Designing a minibinder against a TIGR01244 family phosphatase

The target is a TIGR01244 family phosphatase from Rhodovibrio.

Target sequence: MDARQITESFAVAGQLRPEDMQAAADAGYTTVINNRPDHEGGPEQPTAQDCAQAAEAAGLSYHYLPMTPDQLSPELVSSFQQALSESQGPVLAHCKSGPRSLVLWGLAQVCHQGRDIDTVLQEAHAQGFDLSHLKPLFQAFQQQTAAG

Its site combines a helical surface from S132 to A147 with loops around P69 and K96. The binder has 72 residues and three helices.

Starting design: RERRERRRERQARRLFILLFRAFKEFAEDDDDNPEMKEMFKEFYNIFKKNPDNPEKIFKKFVKKMFDFLGIE

Modelled complex:
Amino acid sequence: MDARQITESFAVAGQLRPEDMQAAADAGYTTVINNRPDHEGGPEQPTAQDCAQAAEAAGLSYHYLPMTPDQLSPELVSSFQQALSESQGPVLAHCKSGPRSLVLWGLAQVCHQGRDIDTVLQEAHAQGFDLSHLKPLFQAFQQQTAAG
Amino acid sequence: RERRERRRERQARRLFILLFRAFKEFAEDDDDNPEMKEMFKEFYNIFKKNPDNPEKIFKKFVKKMFDFLGIE
């Protein structure tokens, strides 16, 4: 399992497999968020159901919140924030390679935690993810969420 | 059901407008950013091809941004 830590409480990863869930629990994570739609990578991609069963067996909370450009919405960002707020400890989120989960986390930080966009983008950049070209997307979501 | 669809359309239209404004402003603040100017042209072209469907415009532009940045 190759997780990239973003803050003390949040990390992203590429595709997780059922056998990764015990390692995630042993590393101190309490919650896994899966942002990759089932079947996106074909039959070799583990299903959310199999990963959820393994996560629960390892004592992790598990959330399936798939995200593609077609699914990105203020409602999805709010659901991601809900999963973060419910977590009893550090959260590990994944998609195919990590950045989709990071985008959702960043949007939740800006839209629901009141954080400054440039600060959040810099935290991602410090961990090797240049999301600077997404600043207009972050601004649009911030303003949409503020209006209600 | 029709009420929810109209609310979703208004939300998508507003997101499109907000994204268009923010992207235009960002591209203009950095005159030496040709990648952002090219993405702005693509955003405008998507709008021209789909003028009555703001949800579709928004989704296509998000996909373009993700593809440009290699977001998988």

All structures and binding effects here are computed, and none has been tested by experiment. Each candidate makes replacements in the working design, the best binder so far, and is compared with it.

Problem: What follows from D31P, in a loop, and E72D, at the binder's tail?

Solution: Predicted binding is about the same, so neither is kept. Position 31 stays clear of the target. The shorter D72 preserves glutamate's salt bridge to target K96 and backbone hydrogen bond to target R100, adding a bond to target S97 without evident benefit.

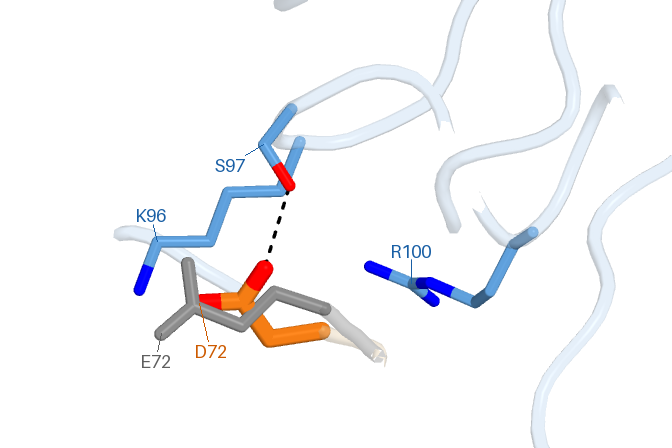
E72D beside target K96, S97 and R100, with the old side chain gray, the new one orange and target residues blue. Dashes in these pictures mark polar contacts in a single prediction; the discussion ignores those that don't recur across predictions.

Problem: How does the binder fare with L15Y in helix 1 and F58Y in helix 3?

Solution: It is a far poorer predicted binder. Y15 loses leucine's contacts with target A140 and F141. Y58 bonds to the backbone of target L72 but leaves target L137. This greasy patch may accommodate the larger, more polar tyrosines badly.

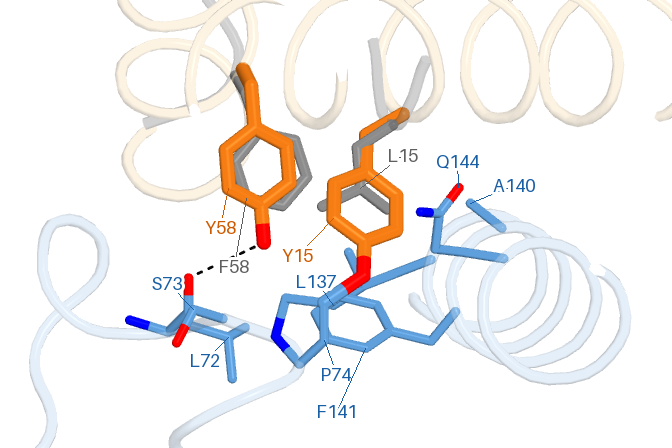
L15Y and F58Y among target L72, P74, L137, A140 and F141.

Problem: What about L18A, in helix 1, with E72A?

Solution: The result is a poorer predicted binder. A18 no longer reaches target Q144, and A72 only grazes the target, giving up the K96 salt bridge and R100 bond. Either loss could matter.

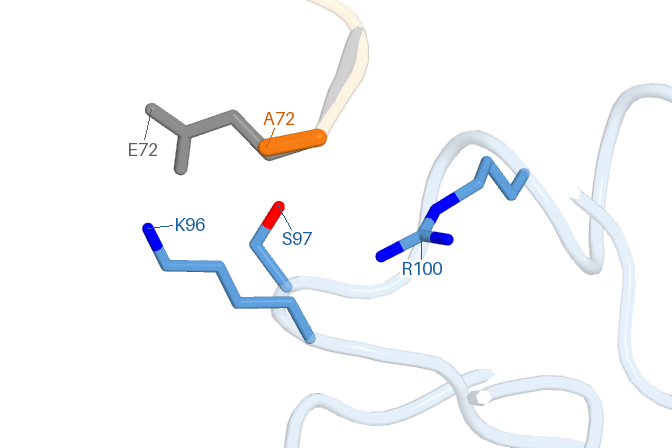
E72A near target K96, S97 and R100.

Problem: Where does I17R in helix 1, with K59R and K63V in helix 3, leave the design?

Solution: Predicted binding is essentially unchanged, and the starting design stays. Position 17 makes no lasting contact. R59 gains a bond to the backbone of target D70, and V63 still touches target P69, while binder M65 and F68 lose contacts.

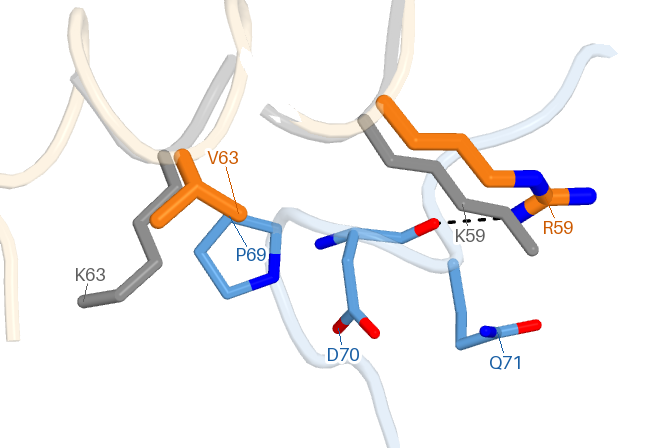
K59R and K63V by target P69, D70 and Q71.

Problem: What do L19Q and F26L do in helix 1?

Solution: They make a poorer predicted binder. Q19 loses target A140 and sets a polar amide against target P136 and L137, plausibly a mismatch. The smaller L26 also loses target K135.

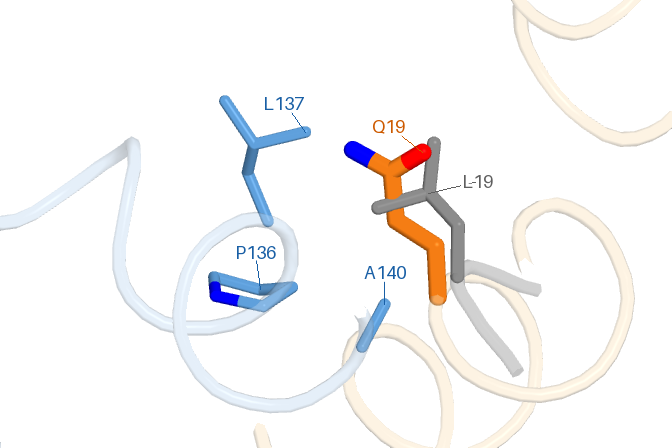
L19Q facing target P136, L137 and A140.

Problem: What happens when R13A and F16M, in helix 1, accompany E72D?

Solution: The prediction hardly moves, and nothing is kept. Positions 13 and 16 lie outside the interface. D72 again bonds to target S97 and R100, this time without the K96 salt bridge, so that bridge seems dispensable.

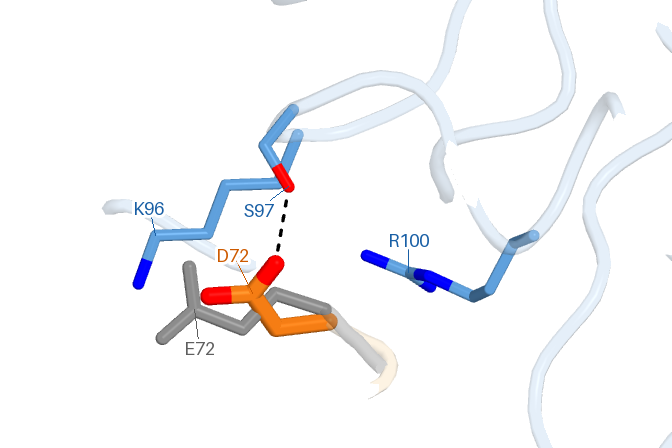
E72D with target K96, S97 and R100.

Problem: How do R14N and F26Y in helix 1 combine with F66A in helix 3?

Solution: This is a much poorer predicted binder. N14 loses arginine's hydrogen bond to target Q144, and Y26 merely keeps phenylalanine's contacts. A66 abandons target M67 and L134 and scarcely reaches P69. Removing that large hydrophobic ring is a likely cost, though it is not tested alone.

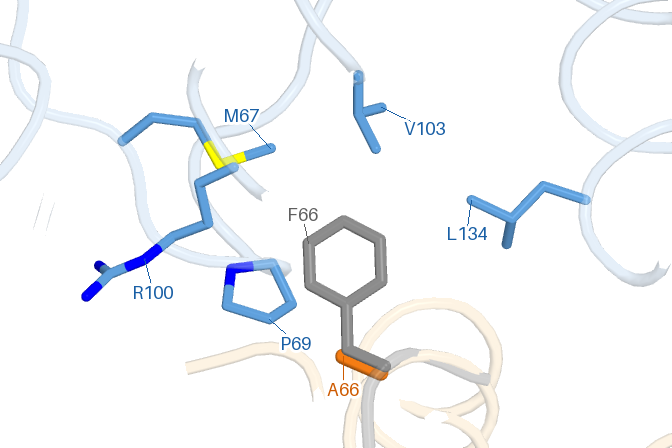
F66A among target M67, P69, R100, V103 and L134.

Problem: What comes of F26Y, D31P and K59R together?

Solution: A better predicted binder emerges and becomes the working design. Y26 retains target K135 and P136 while adding hydrogen bonds to target H133 and the S132 backbone. Where lysine only rested against target D70, R59 bonds to the backbone of target P69, D70 and L72. P31 makes no steady contact. The new bonds may explain the gain, but each replacement has appeared before in a candidate that did not improve, so none earns sole credit.

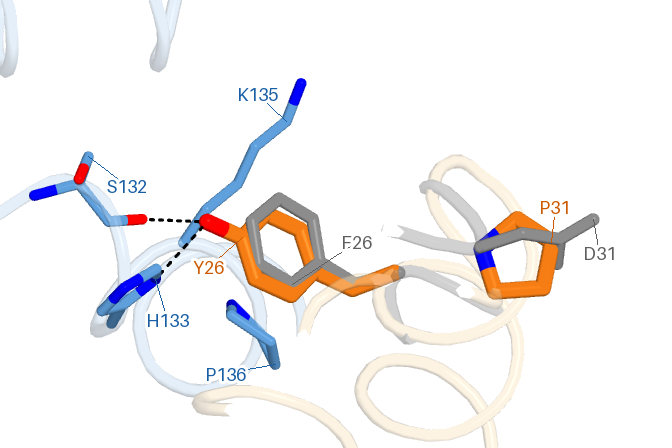
F26Y and D31P, shown with target S132, H133, K135 and P136.

Problem: How does the tail respond to I71Y and E72K?

Solution: The candidate is a poorer predicted binder. Isoleucine nestles against target P99, R100 and L134, whereas Y71 finds no stable partner. K72 trades the target's K96 and R100 for a backbone bond to S97, and its positive charge may be unwelcome there.

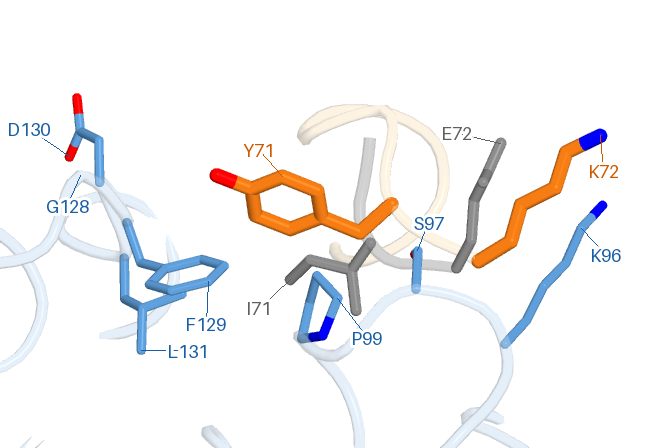
I71Y and E72K near target K96, S97, P99 and F129.

Problem: What is the effect of F23Y, in helix 1, with R59Y?

Solution: They give a poorer predicted binder. Y23 still meets target P136, but Y59 lies against target P69 and D70 without arginine's backbone bonds, a plausible cost. Binder Y26 also loses target H133.

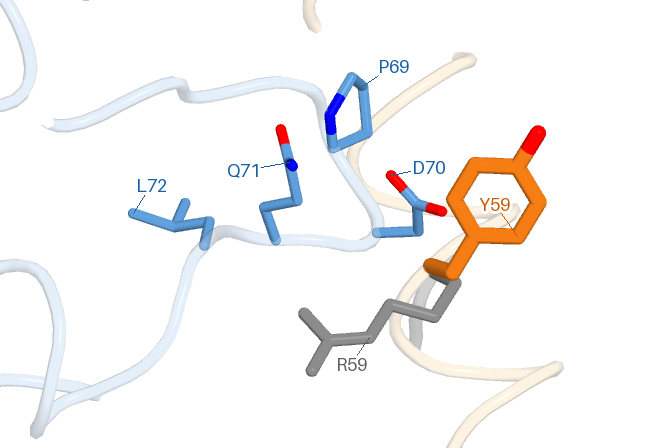
R59Y beside target P69, D70, Q71 and L72.

Problem: What about M36Y, in helix 2, with F58Y?

Solution: This pair yields a poorer predicted binder. Y36 loses methionine's contact with target H133, and binder Y26 shifts from there to target Q139. Y58 again exchanges target L137 for a bond to the target's L72 backbone, apparently an unhelpful trade.

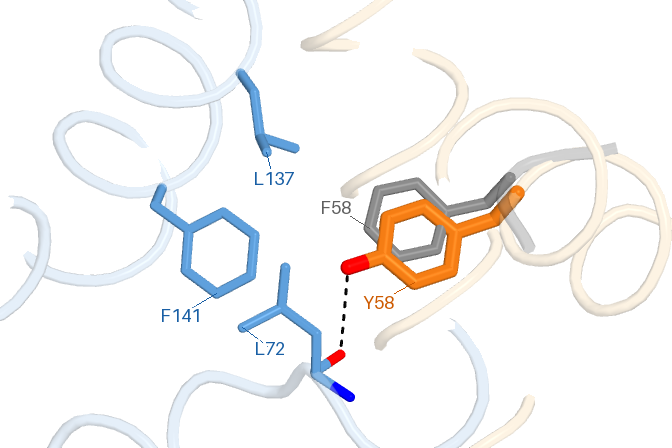
F58Y with target L72, L137 and F141.

Problem: How do R14A, F23Y and I71M work out?

Solution: The outcome is a poorer predicted binder. A14 loses the bond to target Q144, and M71 swaps target L134 for V103. Y23 bonds to the target's H133 backbone, but binder Y26 loses its bonds to S132 and H133, suggesting that the tyrosines interfere.

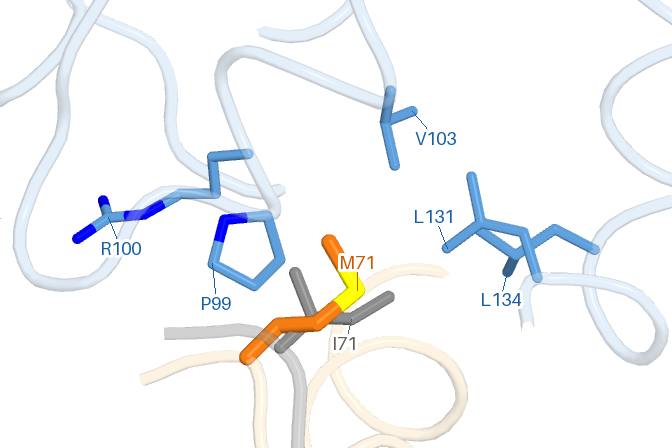
I71M among target P99, R100, V103 and L134.

Problem: What do M36L and, in helix 3, V62L bring?

Solution: They bring a better predicted binder, and both enter the working design. L36 still touches target H133, and L62 target P69. Elsewhere, binder L19 gains target A140, F23 gains target L137, and Q11 moves from target P74 and E75 to Q144. The leucines may seat the helices better, but their own contacts do not explain the gain.

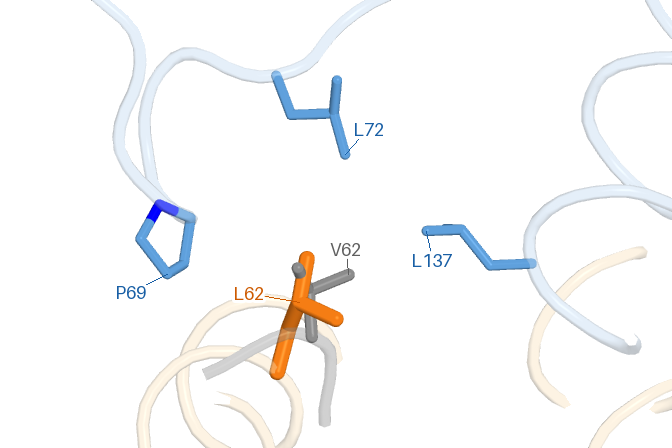
V62L near target P69, L72 and L137.

Problem: What changes with N33S and N53K in loops, plus M65L in helix 3?

Solution: It is a comparable predicted binder, and the working design stands. Position 33 still only brushes target H133, and position 53 remains outside the interface. L65 drops target H133 but keeps L134, which may be enough.

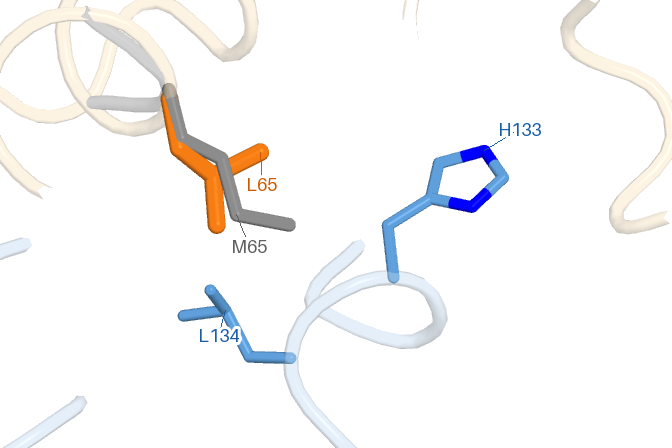
M65L beside target H133 and L134.

Problem: How does helix 3 take R59N and L62F?

Solution: The result is a far poorer predicted binder. F62 reaches beyond target P69 to M67, L72 and L137, yet the short N59 loses all of arginine's backbone bonds. The added contact evidently fails to compensate, or the ring itself crowds the interface.

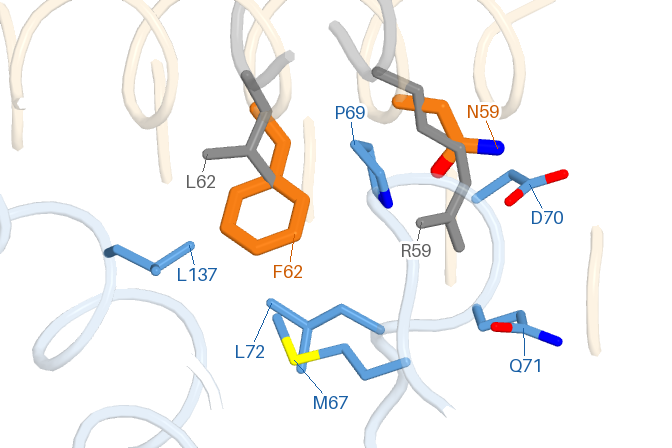
L62F and R59N with target M67, P69, D70, L72 and L137.

Problem: What follows from L15A, L62E and K63M?

Solution: This candidate is a much poorer predicted binder, and its placement is too uncertain to read contacts from. Alanine may leave a gap where leucine meets target P74, F141 and Q144, while E62 would put a charge beside nonpolar target P69. The role of M63 is unclear.

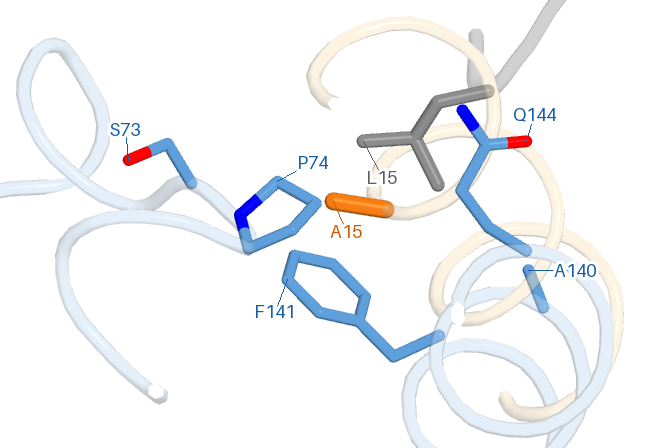
L15A, overlaid on the working design's pose, near target P74, F141 and Q144.

Problem: What about L62H and L69Y in helix 3, with E72V?

Solution: Together they make a far poorer predicted binder. H62 adds a bond to the backbone of target P69, and binder Y69 keeps target H133. V72 retains the bond to target R100 but loses K96, while binder Y26 loses its H133 bond. A polar ring at 62 or an uncharged side chain at 72 could be responsible.

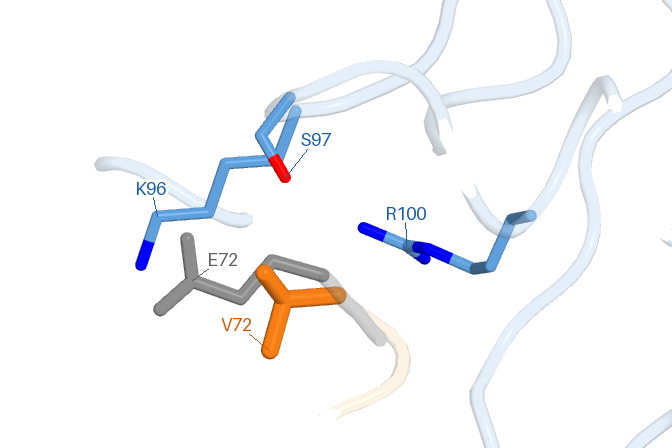
E72V near target K96, S97 and R100.

Problem: How does the design fare with F23D, Y26F and E72D?

Solution: It becomes a much poorer predicted binder. Charged D23 loses target L137 and hardly reaches P136, and F26 lacks the hydroxyl that bonds to target H133. D72 keeps contact with target K96 and R100 and was tolerated earlier, so suspicion falls on the other two.

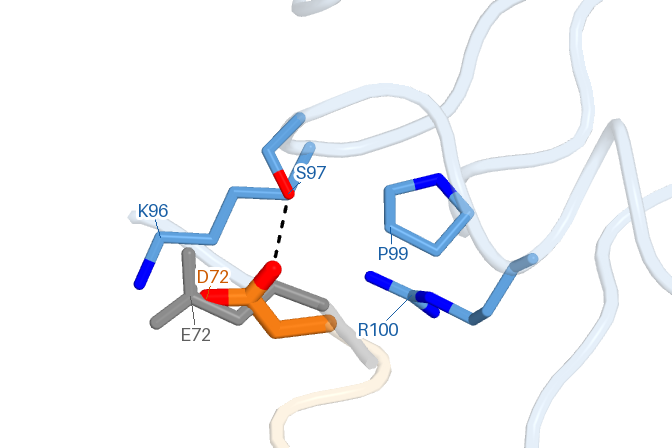
E72D with target K96, S97, P99 and R100.

The best design overall carries F26Y, D31P, M36L, K59R and V62L. It is a far better predicted binder than the start, with a confidently modelled interface.

Final design: RERRERRRERQARRLFILLFRAFKEYAEDDPDNPELKEMFKEFYNIFKKNPDNPEKIFRKFLKKMFDFLGIE

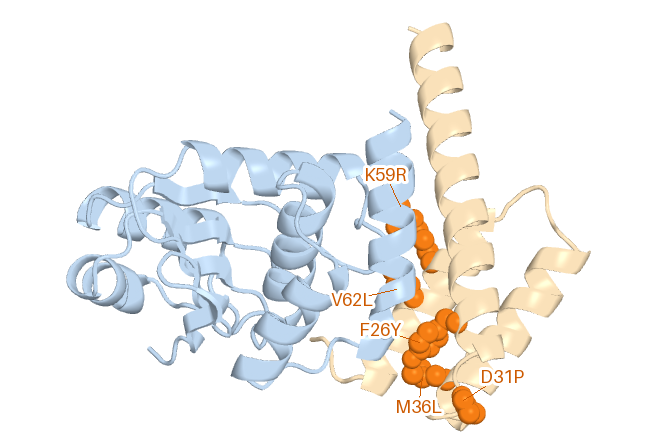
The final complex, with the target pale blue, the binder pale orange and side chains that differ from the start as orange spheres.

What does this target want? The predictions favor a hydrophobic center: binder L15, L18, L19 and F23 along the target surface spanning P74 and L137 to Q144, with L62, F66 and I71 covering target M67, P69, P99 and L134. Leucine at 36 and methionine or leucine at 65 suit the target's H133 and L134 region. Around that center they favor well-placed hydrogen bonds, from binder R14 to target Q144, Y26 to target H133 and R59 to the backbone of the target's P69 loop, with an acidic residue at 72 beside target K96 and R100.

They disfavor trimming the large contact residues to alanine, putting polar or charged groups at 19, 23 or 62, and introducing tyrosine at 15, 23, 36, 58, 59 or 71. Because replacements always come in groups, these preferences remain inferences.